Side chains at the interface of a nanobody and nickel-responsive regulator 1

The binder covers a largely helical surface of nickel-responsive regulator 1 from unclassified Candidatus Micrarchaeota. Two stretches of the target form this surface, and both mix hydrophobic side chains with lysine or arginine. The binder is a nanobody of 113 residues, numbered sequentially along its chain, as is the target, rather than by an antibody scheme. All structures and changes in binding here are predictions, not measurements.

Target sequence: MSNIISISLNEKMLKELDRLRTEMGFSSRSEIIRSALRFMAQETQRKAHPGEAIYIIVYSDSPSFGKVVHGFKRLISAHLHSHLNSGKCMELIIAKGDGKQLSLLAKALLSCKGMEYSKFIYL

Starting nanobody: QVQLQESGGGLVQAGGSLRLSCAASGNLDPDDPLGWYRQAPGKEREFVAAILSAGIAFYADSVKGRFTISRDNAKNTVYLQMNSLKPEDTAVYYCASVLYGYWGQGTQVTVSS

At the start, the nanobody's CDR1 reaches target H70, F72 and K73. CDR2 lies along target S64, K67 and V68, with its F58 against the helix that carries L104 to S111. CDR3 meets target F72, R74, L75, K100 and Q101. Each variant alters two nanobody residues and is compared with the parent sequence, the best design up to that point.

The first variant combines D32->Y in CDR1 with Y100->P in CDR3, and its predicted binding is far worse than that of the parent sequence. In the parent, Y100 rests against target R74, and D32 grazes the same arginine. The variant cannot be placed on the target with confidence. Losing both an acid and an aromatic ring near R74 may be responsible, as may the constraint proline puts on the loop.

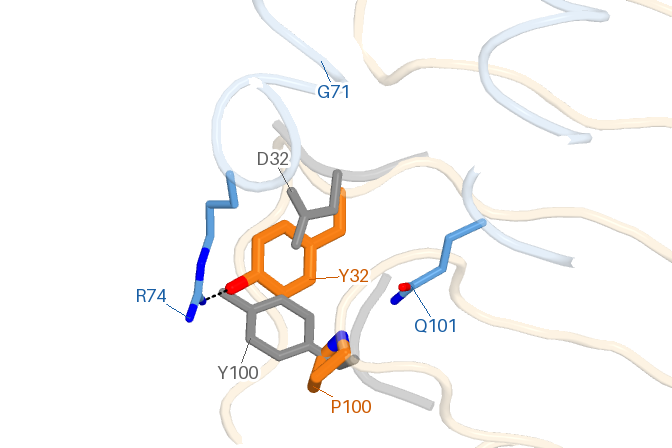
D32->Y and Y100->P near target G71, R74 and Q101, with old side chains in gray, new ones in orange and target residues in blue. Only one of the repeated predictions is pictured each time, with dashes for its possible hydrogen bonds; the text counts only contacts that most of the models share.

Introducing A54->S and I56->W into CDR2 increases the predicted affinity. Position 54 touches target K67 before and after. I56 reached only target S64 and K67, whereas W56 also covers V68, A108, S111 and C112, while nanobody L52 shifts from V68 to K67. The broad indole ring spans both stretches of the site and is the likelier source of the gain, although the pair is not separated. Both changes enter the parent sequence.

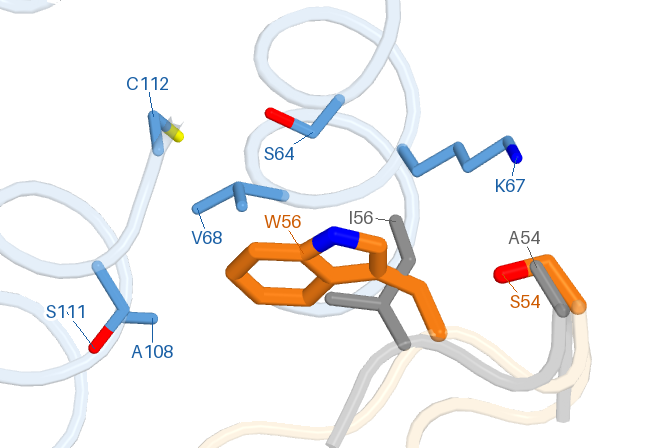
I56->W and A54->S with target S64, K67, V68, A108, S111 and C112.

If you make D31->Q in CDR1 and F58->L in CDR2, predicted binding drops sharply. The parent's D31 forms a salt bridge with target K73, and F58 lies across target L104, K107, A108 and S111. No reliable complex emerges for the variant. Glutamine lacks the charge and leucine the flat ring, so either loss could matter.

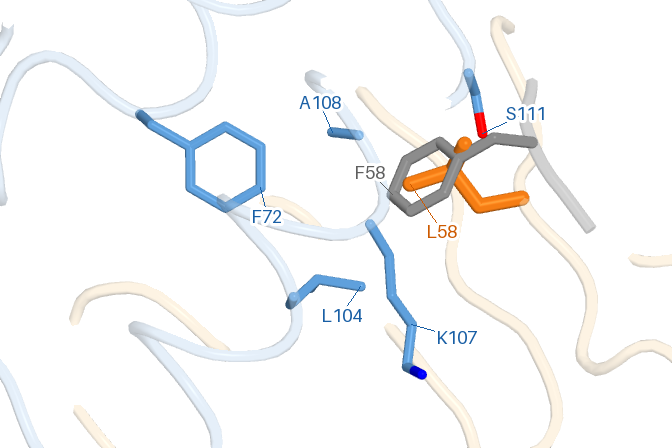
F58->L beside target F72, L104, K107, A108 and S111.

After S54->D in CDR2 and L99->D in CDR3, modelled binding is much weaker than the parent's. D54 only brushes target K67, which S54 sat against. D99 keeps the backbone hydrogen bond to target Q101 and touches R74, but it puts a carboxylate against F72 and L75, where leucine was. Stripping water from a charge in such hydrophobic surroundings is probably costly, even on a basic surface.

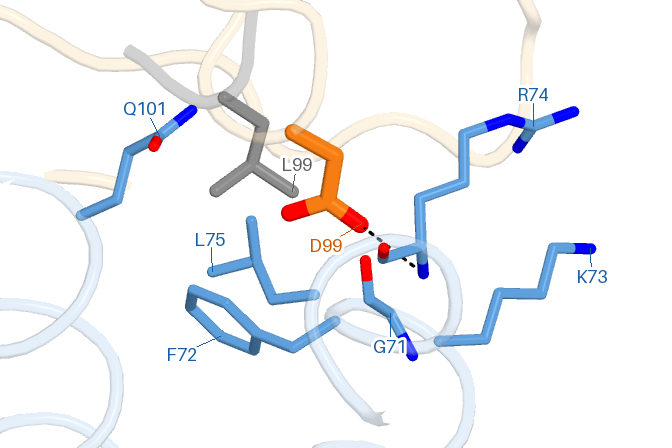
L99->D among target G71, F72, K73, R74, L75 and Q101.

Introducing L99->F and Y100->D into CDR3 raises the computed affinity. F99 keeps leucine's contacts with target F72 and L75 and the backbone bond to Q101, and also reaches R74. D100 replaces tyrosine's hydrogen bond and packing against R74 with a salt bridge. Elsewhere, nanobody W56 gains a hydrogen bond to target S64, while D31 loses its bridge to K73. Here the acid has an opposite charge to pair with, which may explain the contrast with D99. Both changes are carried forward.

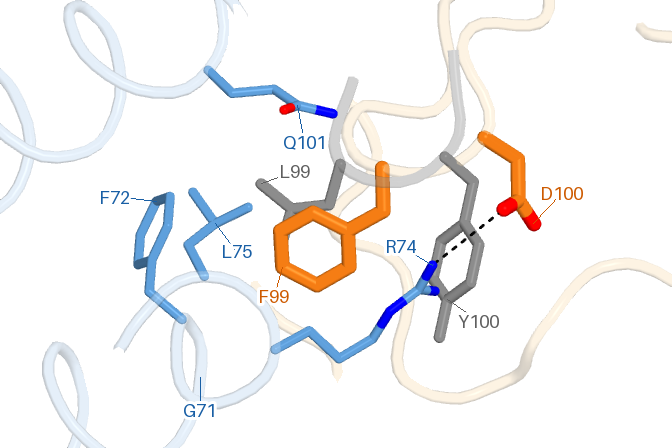
L99->F and Y100->D with target G71, F72, R74, L75 and Q101.

Make D29->E in CDR1 together with D100->N, and predicted binding goes down. Both aspartates of the parent form salt bridges with target R74. The longer E29 preserves its bridge, but neutral N100 has no lasting contact with the target. Nanobody D31 now pairs with R74, apparently without making up the difference. This suggests that the charge at position 100 is useful.

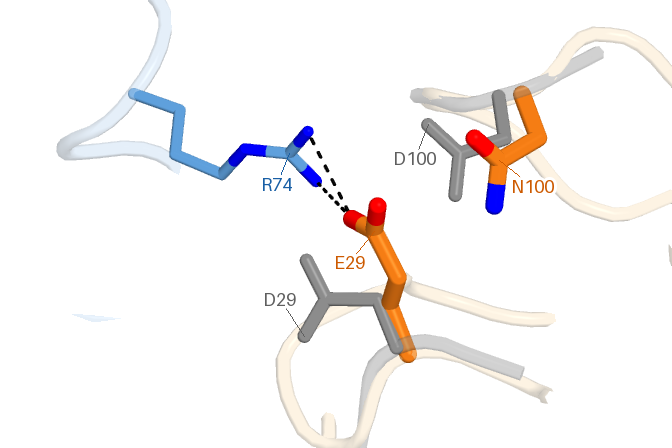
D29->E and D100->N around target R74.

With V98->Y and F99->M in CDR3, binding is predicted to be worse than that of the parent sequence. Y98 retains valine's contact with target L104 and adds K100, and M99 touches F72, R74 and L75 as phenylalanine did. Both backbone bonds to target Q101 survive, though nanobody W56 loses its hydrogen bond to S64. Such similar contacts do not readily explain the decline.

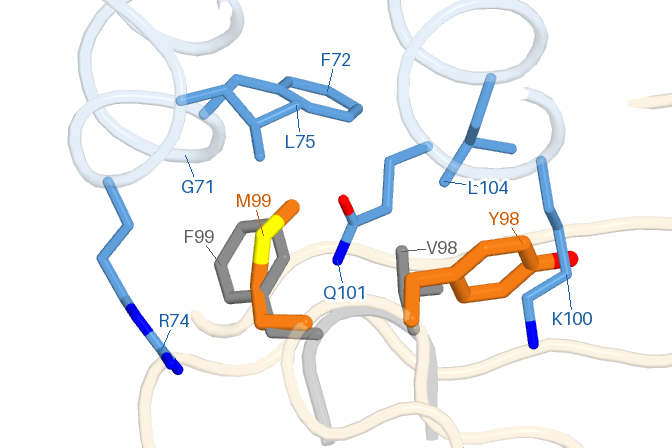
F99->M and V98->Y with target G71, F72, R74, L75, K100, Q101 and L104.

Introducing F58->N and V98->P greatly decreases the predicted affinity, and the variant's position on the target becomes uncertain. In the parent, F58 covers target L104, K107 and A108, and the backbone of V98 hydrogen-bonds to Q101. Asparagine is small and polar for that patch, while proline lacks an amide hydrogen and could distort CDR3.

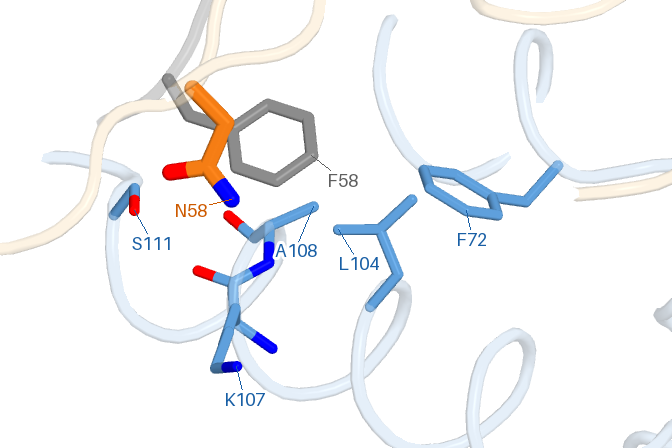
F58->N, laid onto the parent's pose, near target F72, L104, K107, A108 and S111.

If you make F58->V and F99->K, computed binding falls steeply, and no dependable binding mode is found. Valine would cover less of the target's L104 helix than the ring of F58. Lysine would bring a positive charge to the place F99 fills against target F72 and L75, next to the positive R74. Both changes plausibly contribute.

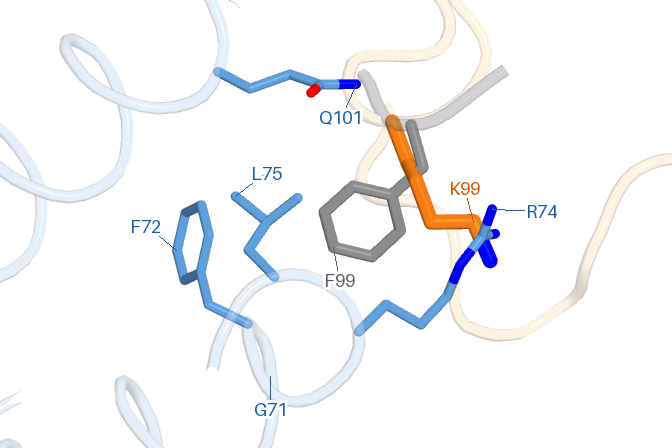
F99->K, placed on the parent's pose, among target G71, F72, R74, L75 and Q101.

Binding after D31->R in CDR1 and L52->R in CDR2 is expected to be far poorer than the parent's. In that parent, D31 just skims target G71 and L52 leans on F72. The variant has no convincing docked position, so its contacts are unknown. Adding bulky cations near target K67, K73 and R74 probably invites repulsion and crowding.

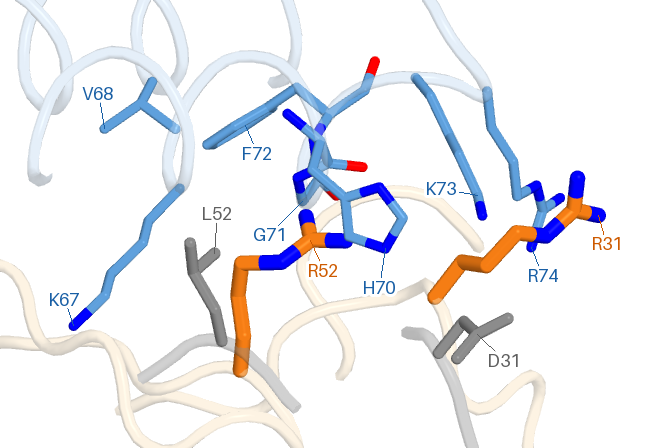
L52->R and D31->R, overlaid on the parent's pose, with target K67, V68, H70, G71, F72, K73 and R74.

Introducing W56->S and F99->D lowers the modelled affinity by a large margin, leaving no trustworthy complex. Serine cannot span the surface from target S64 to C112 that W56 covers. Aspartate at 99 would again face the hydrophobic F72 and L75 of the target. The variant gives up large rings in both CDR2 and CDR3, so the loss cannot be assigned to one.

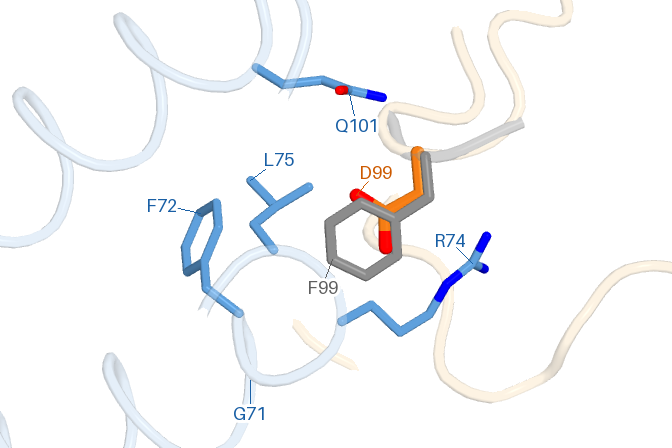
F99->D, set onto the parent's pose, near target G71, F72, R74, L75 and Q101.

If you make D29->F in CDR1 and F99->L in CDR3, predicted binding goes up. F29 trades a salt bridge with target R74 for packing against it, an arrangement that suits an aromatic ring and an arginine. The restored L99 holds target F72, L75 and Q101 but leaves R74. Meanwhile nanobody D32 forms a bridge to R74 and D31 regains its bridge to K73, though W56 loses its hydrogen bond to S64. The gain may come from this reorganization of CDR1. Both changes are kept.

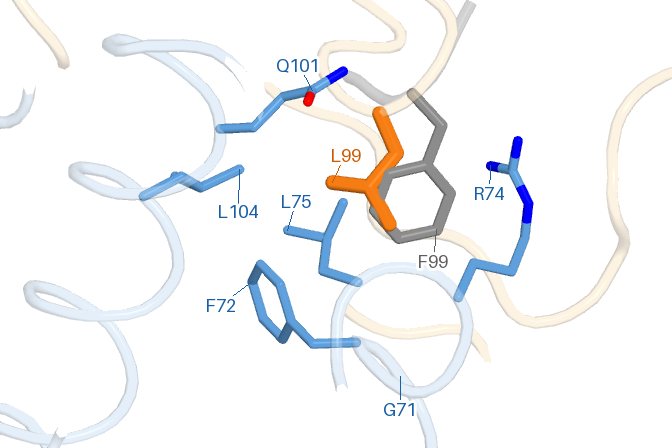
F99->L with target G71, F72, R74, L75, Q101 and L104.

With F29->K and P33->R in CDR1, predicted binding is far below that of the parent sequence. F29 had rested on target R74 and P33 on F72, and the variant cannot be docked with any certainty. Positive charges near R74 are a likely problem, and removing proline may also loosen the loop.

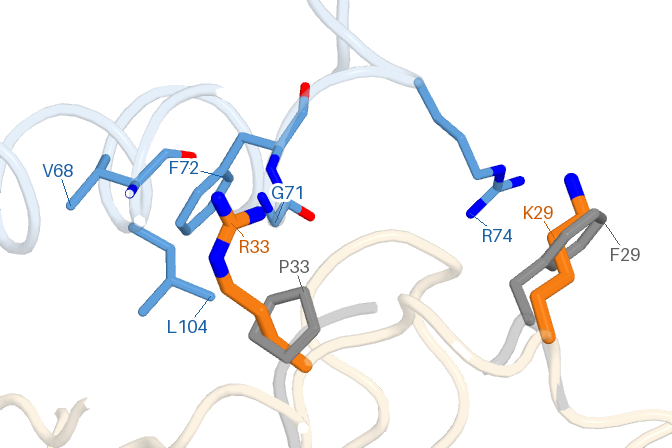
P33->R and F29->K, laid onto the parent's pose, with target V68, G71, F72, R74 and L104.

Introducing F29->L in CDR1 and A50->V in CDR2 strongly reduces the computed affinity, and again no reliable arrangement results. Leucine lacks the aromatic face that F29 offers target R74. A50 makes only glancing contact with target L104, and a branched residue might crowd its neighbors. The parent's contacts do not fully explain so large an effect from such mild changes.

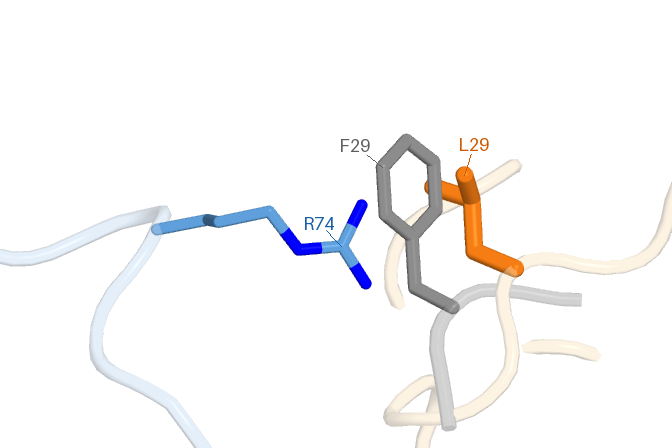
F29->L beside target R74.

Make W56->I and D100->Y, both returns to the starting residues, and predicted binding goes down a long way. I56 still touches target S64, K67 and V68 but cannot reach A108, S111 or C112. Y100 lies against target R74 with a hydrogen bond in place of the salt bridge, and nanobody F29 and D32 lose their interactions with that arginine. The result supports W56 and D100 as a pair, without apportioning the credit.

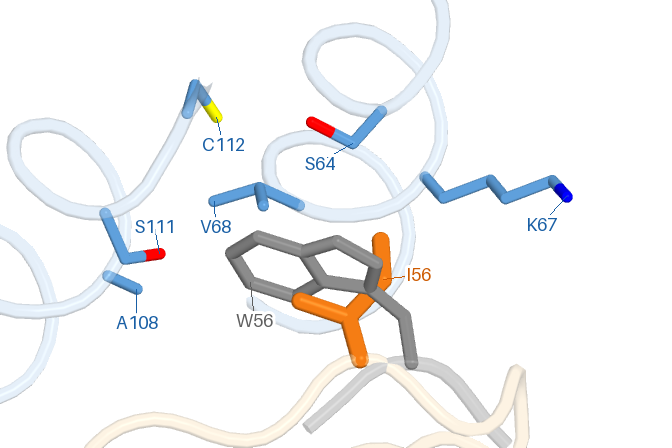
W56->I with target S64, K67, V68, A108, S111 and C112.

After A50->I and F58->L in CDR2, modelled binding is much worse than the parent's. I50 fills more space than alanine, meeting target F72 and L104. However, L58 keeps only K107 and A108, giving up L104 and S111. Nanobody W56 also slips off target S111 and C112, and Y59 loses its backbone hydrogen bond to K107. The new bulk at 50 evidently does not make up for a poorer fit along this helix, and may help cause it.

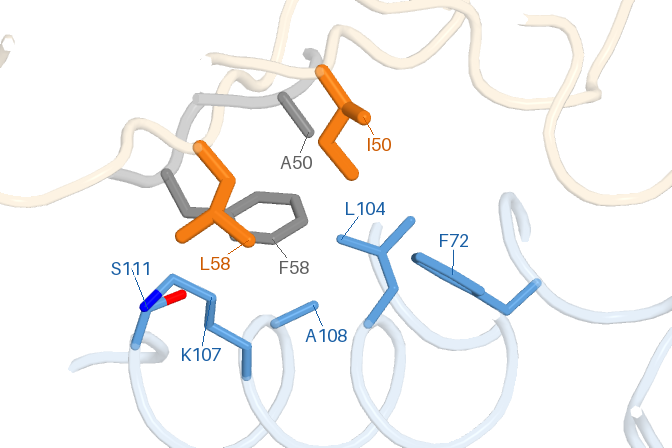
F58->L and A50->I near target F72, L104, K107, A108 and S111.

Introducing F58->V and V98->I sharply decreases the predicted affinity. Of the target surface that F58 covered, V58 touches only K107, and the salt bridge from nanobody D61 to that lysine disappears. I98 behaves much like valine, keeping target Q101 and L104 but losing K100. The shrunken contact at 58 looks like the greater cost, in line with the other variants that remove this ring.

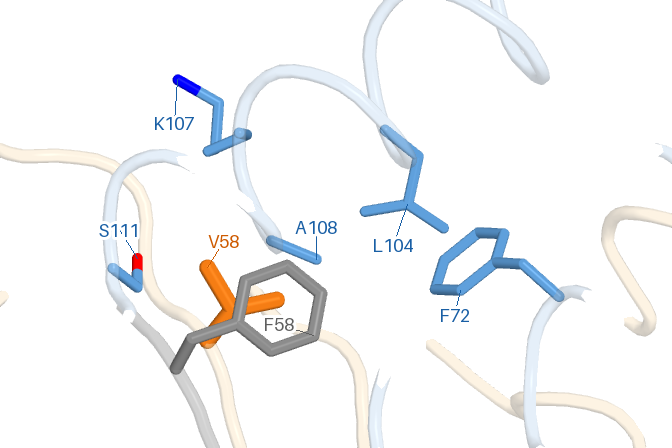
F58->V beside target F72, L104, K107, A108 and S111.

If you make S54->E and L99->W, computed binding drops steeply. E54 only skirts target K67, H70 and G71, where serine sat against K67. W99 touches target F72, R74, L75 and Q101 but loses the backbone hydrogen bond to Q101. Nanobody D31 moves from target K73 to R74, and D32 loses its bridge to R74. Tryptophan may be too large here, displacing the backbone and the nearby loop.

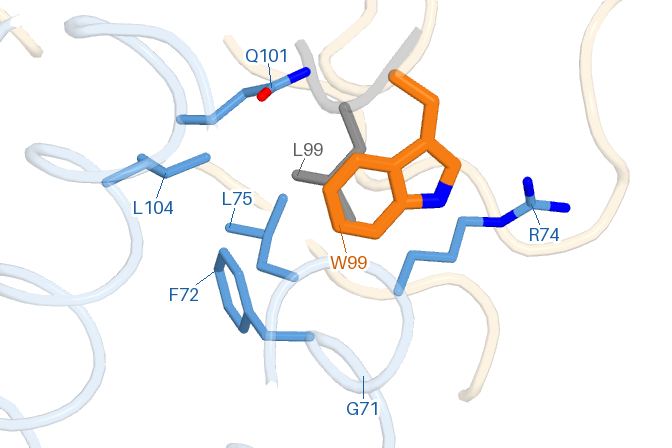
L99->W among target G71, F72, R74, L75, Q101 and L104.

The best design overall is the parent sequence produced by D29->F and F99->L. It differs from the start by D29->F, A54->S, I56->W and Y100->D, and is predicted to bind far better, with a confidently modelled interface.

Final nanobody: QVQLQESGGGLVQAGGSLRLSCAASGNLFPDDPLGWYRQAPGKEREFVAAILSSGWAFYADSVKGRFTISRDNAKNTVYLQMNSLKPEDTAVYYCASVLDGYWGQGTQVTVSS

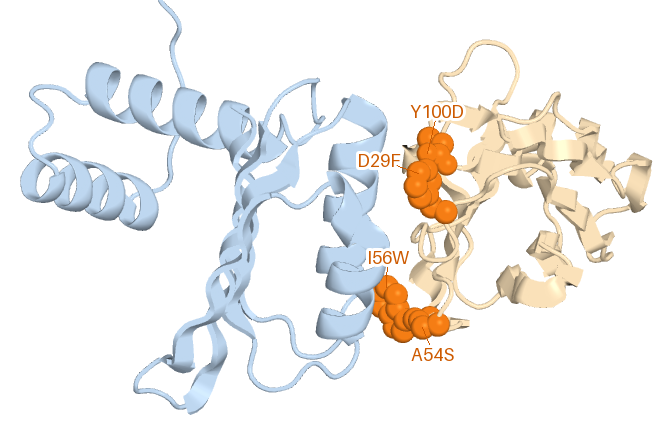
The final complex, with the target in pale blue, the nanobody in pale orange and side chains that differ from the start as orange spheres.

Since every variant pairs two changes, preferences at single positions remain inferences. The predictions favor aromatic coverage from CDR2, with tryptophan at nanobody position 56 spanning target S64 to V68 and A108 to C112, and phenylalanine at 58 lying across L104, K107, A108 and S111. In CDR3 they favor valine at 98 and a hydrophobic residue of moderate size at 99, leucine or phenylalanine, against target F72 and L75, with both backbones bonded to Q101.

On the basic edge, the favored arrangement surrounds target R74 with nanobody D100, D32 and the ring of F29, and pairs D31 with target K73. Nanobody Y59 and D61 hold target K107. The predictions argue against added positive charge in CDR1 or at 52, a charge or tryptophan at 99, proline at 98 or 100, acids at 54, extra bulk at 50, and smaller residues at 56 or 58. Negative charge appears most useful where it can form a salt bridge while leaving the hydrophobic contacts intact.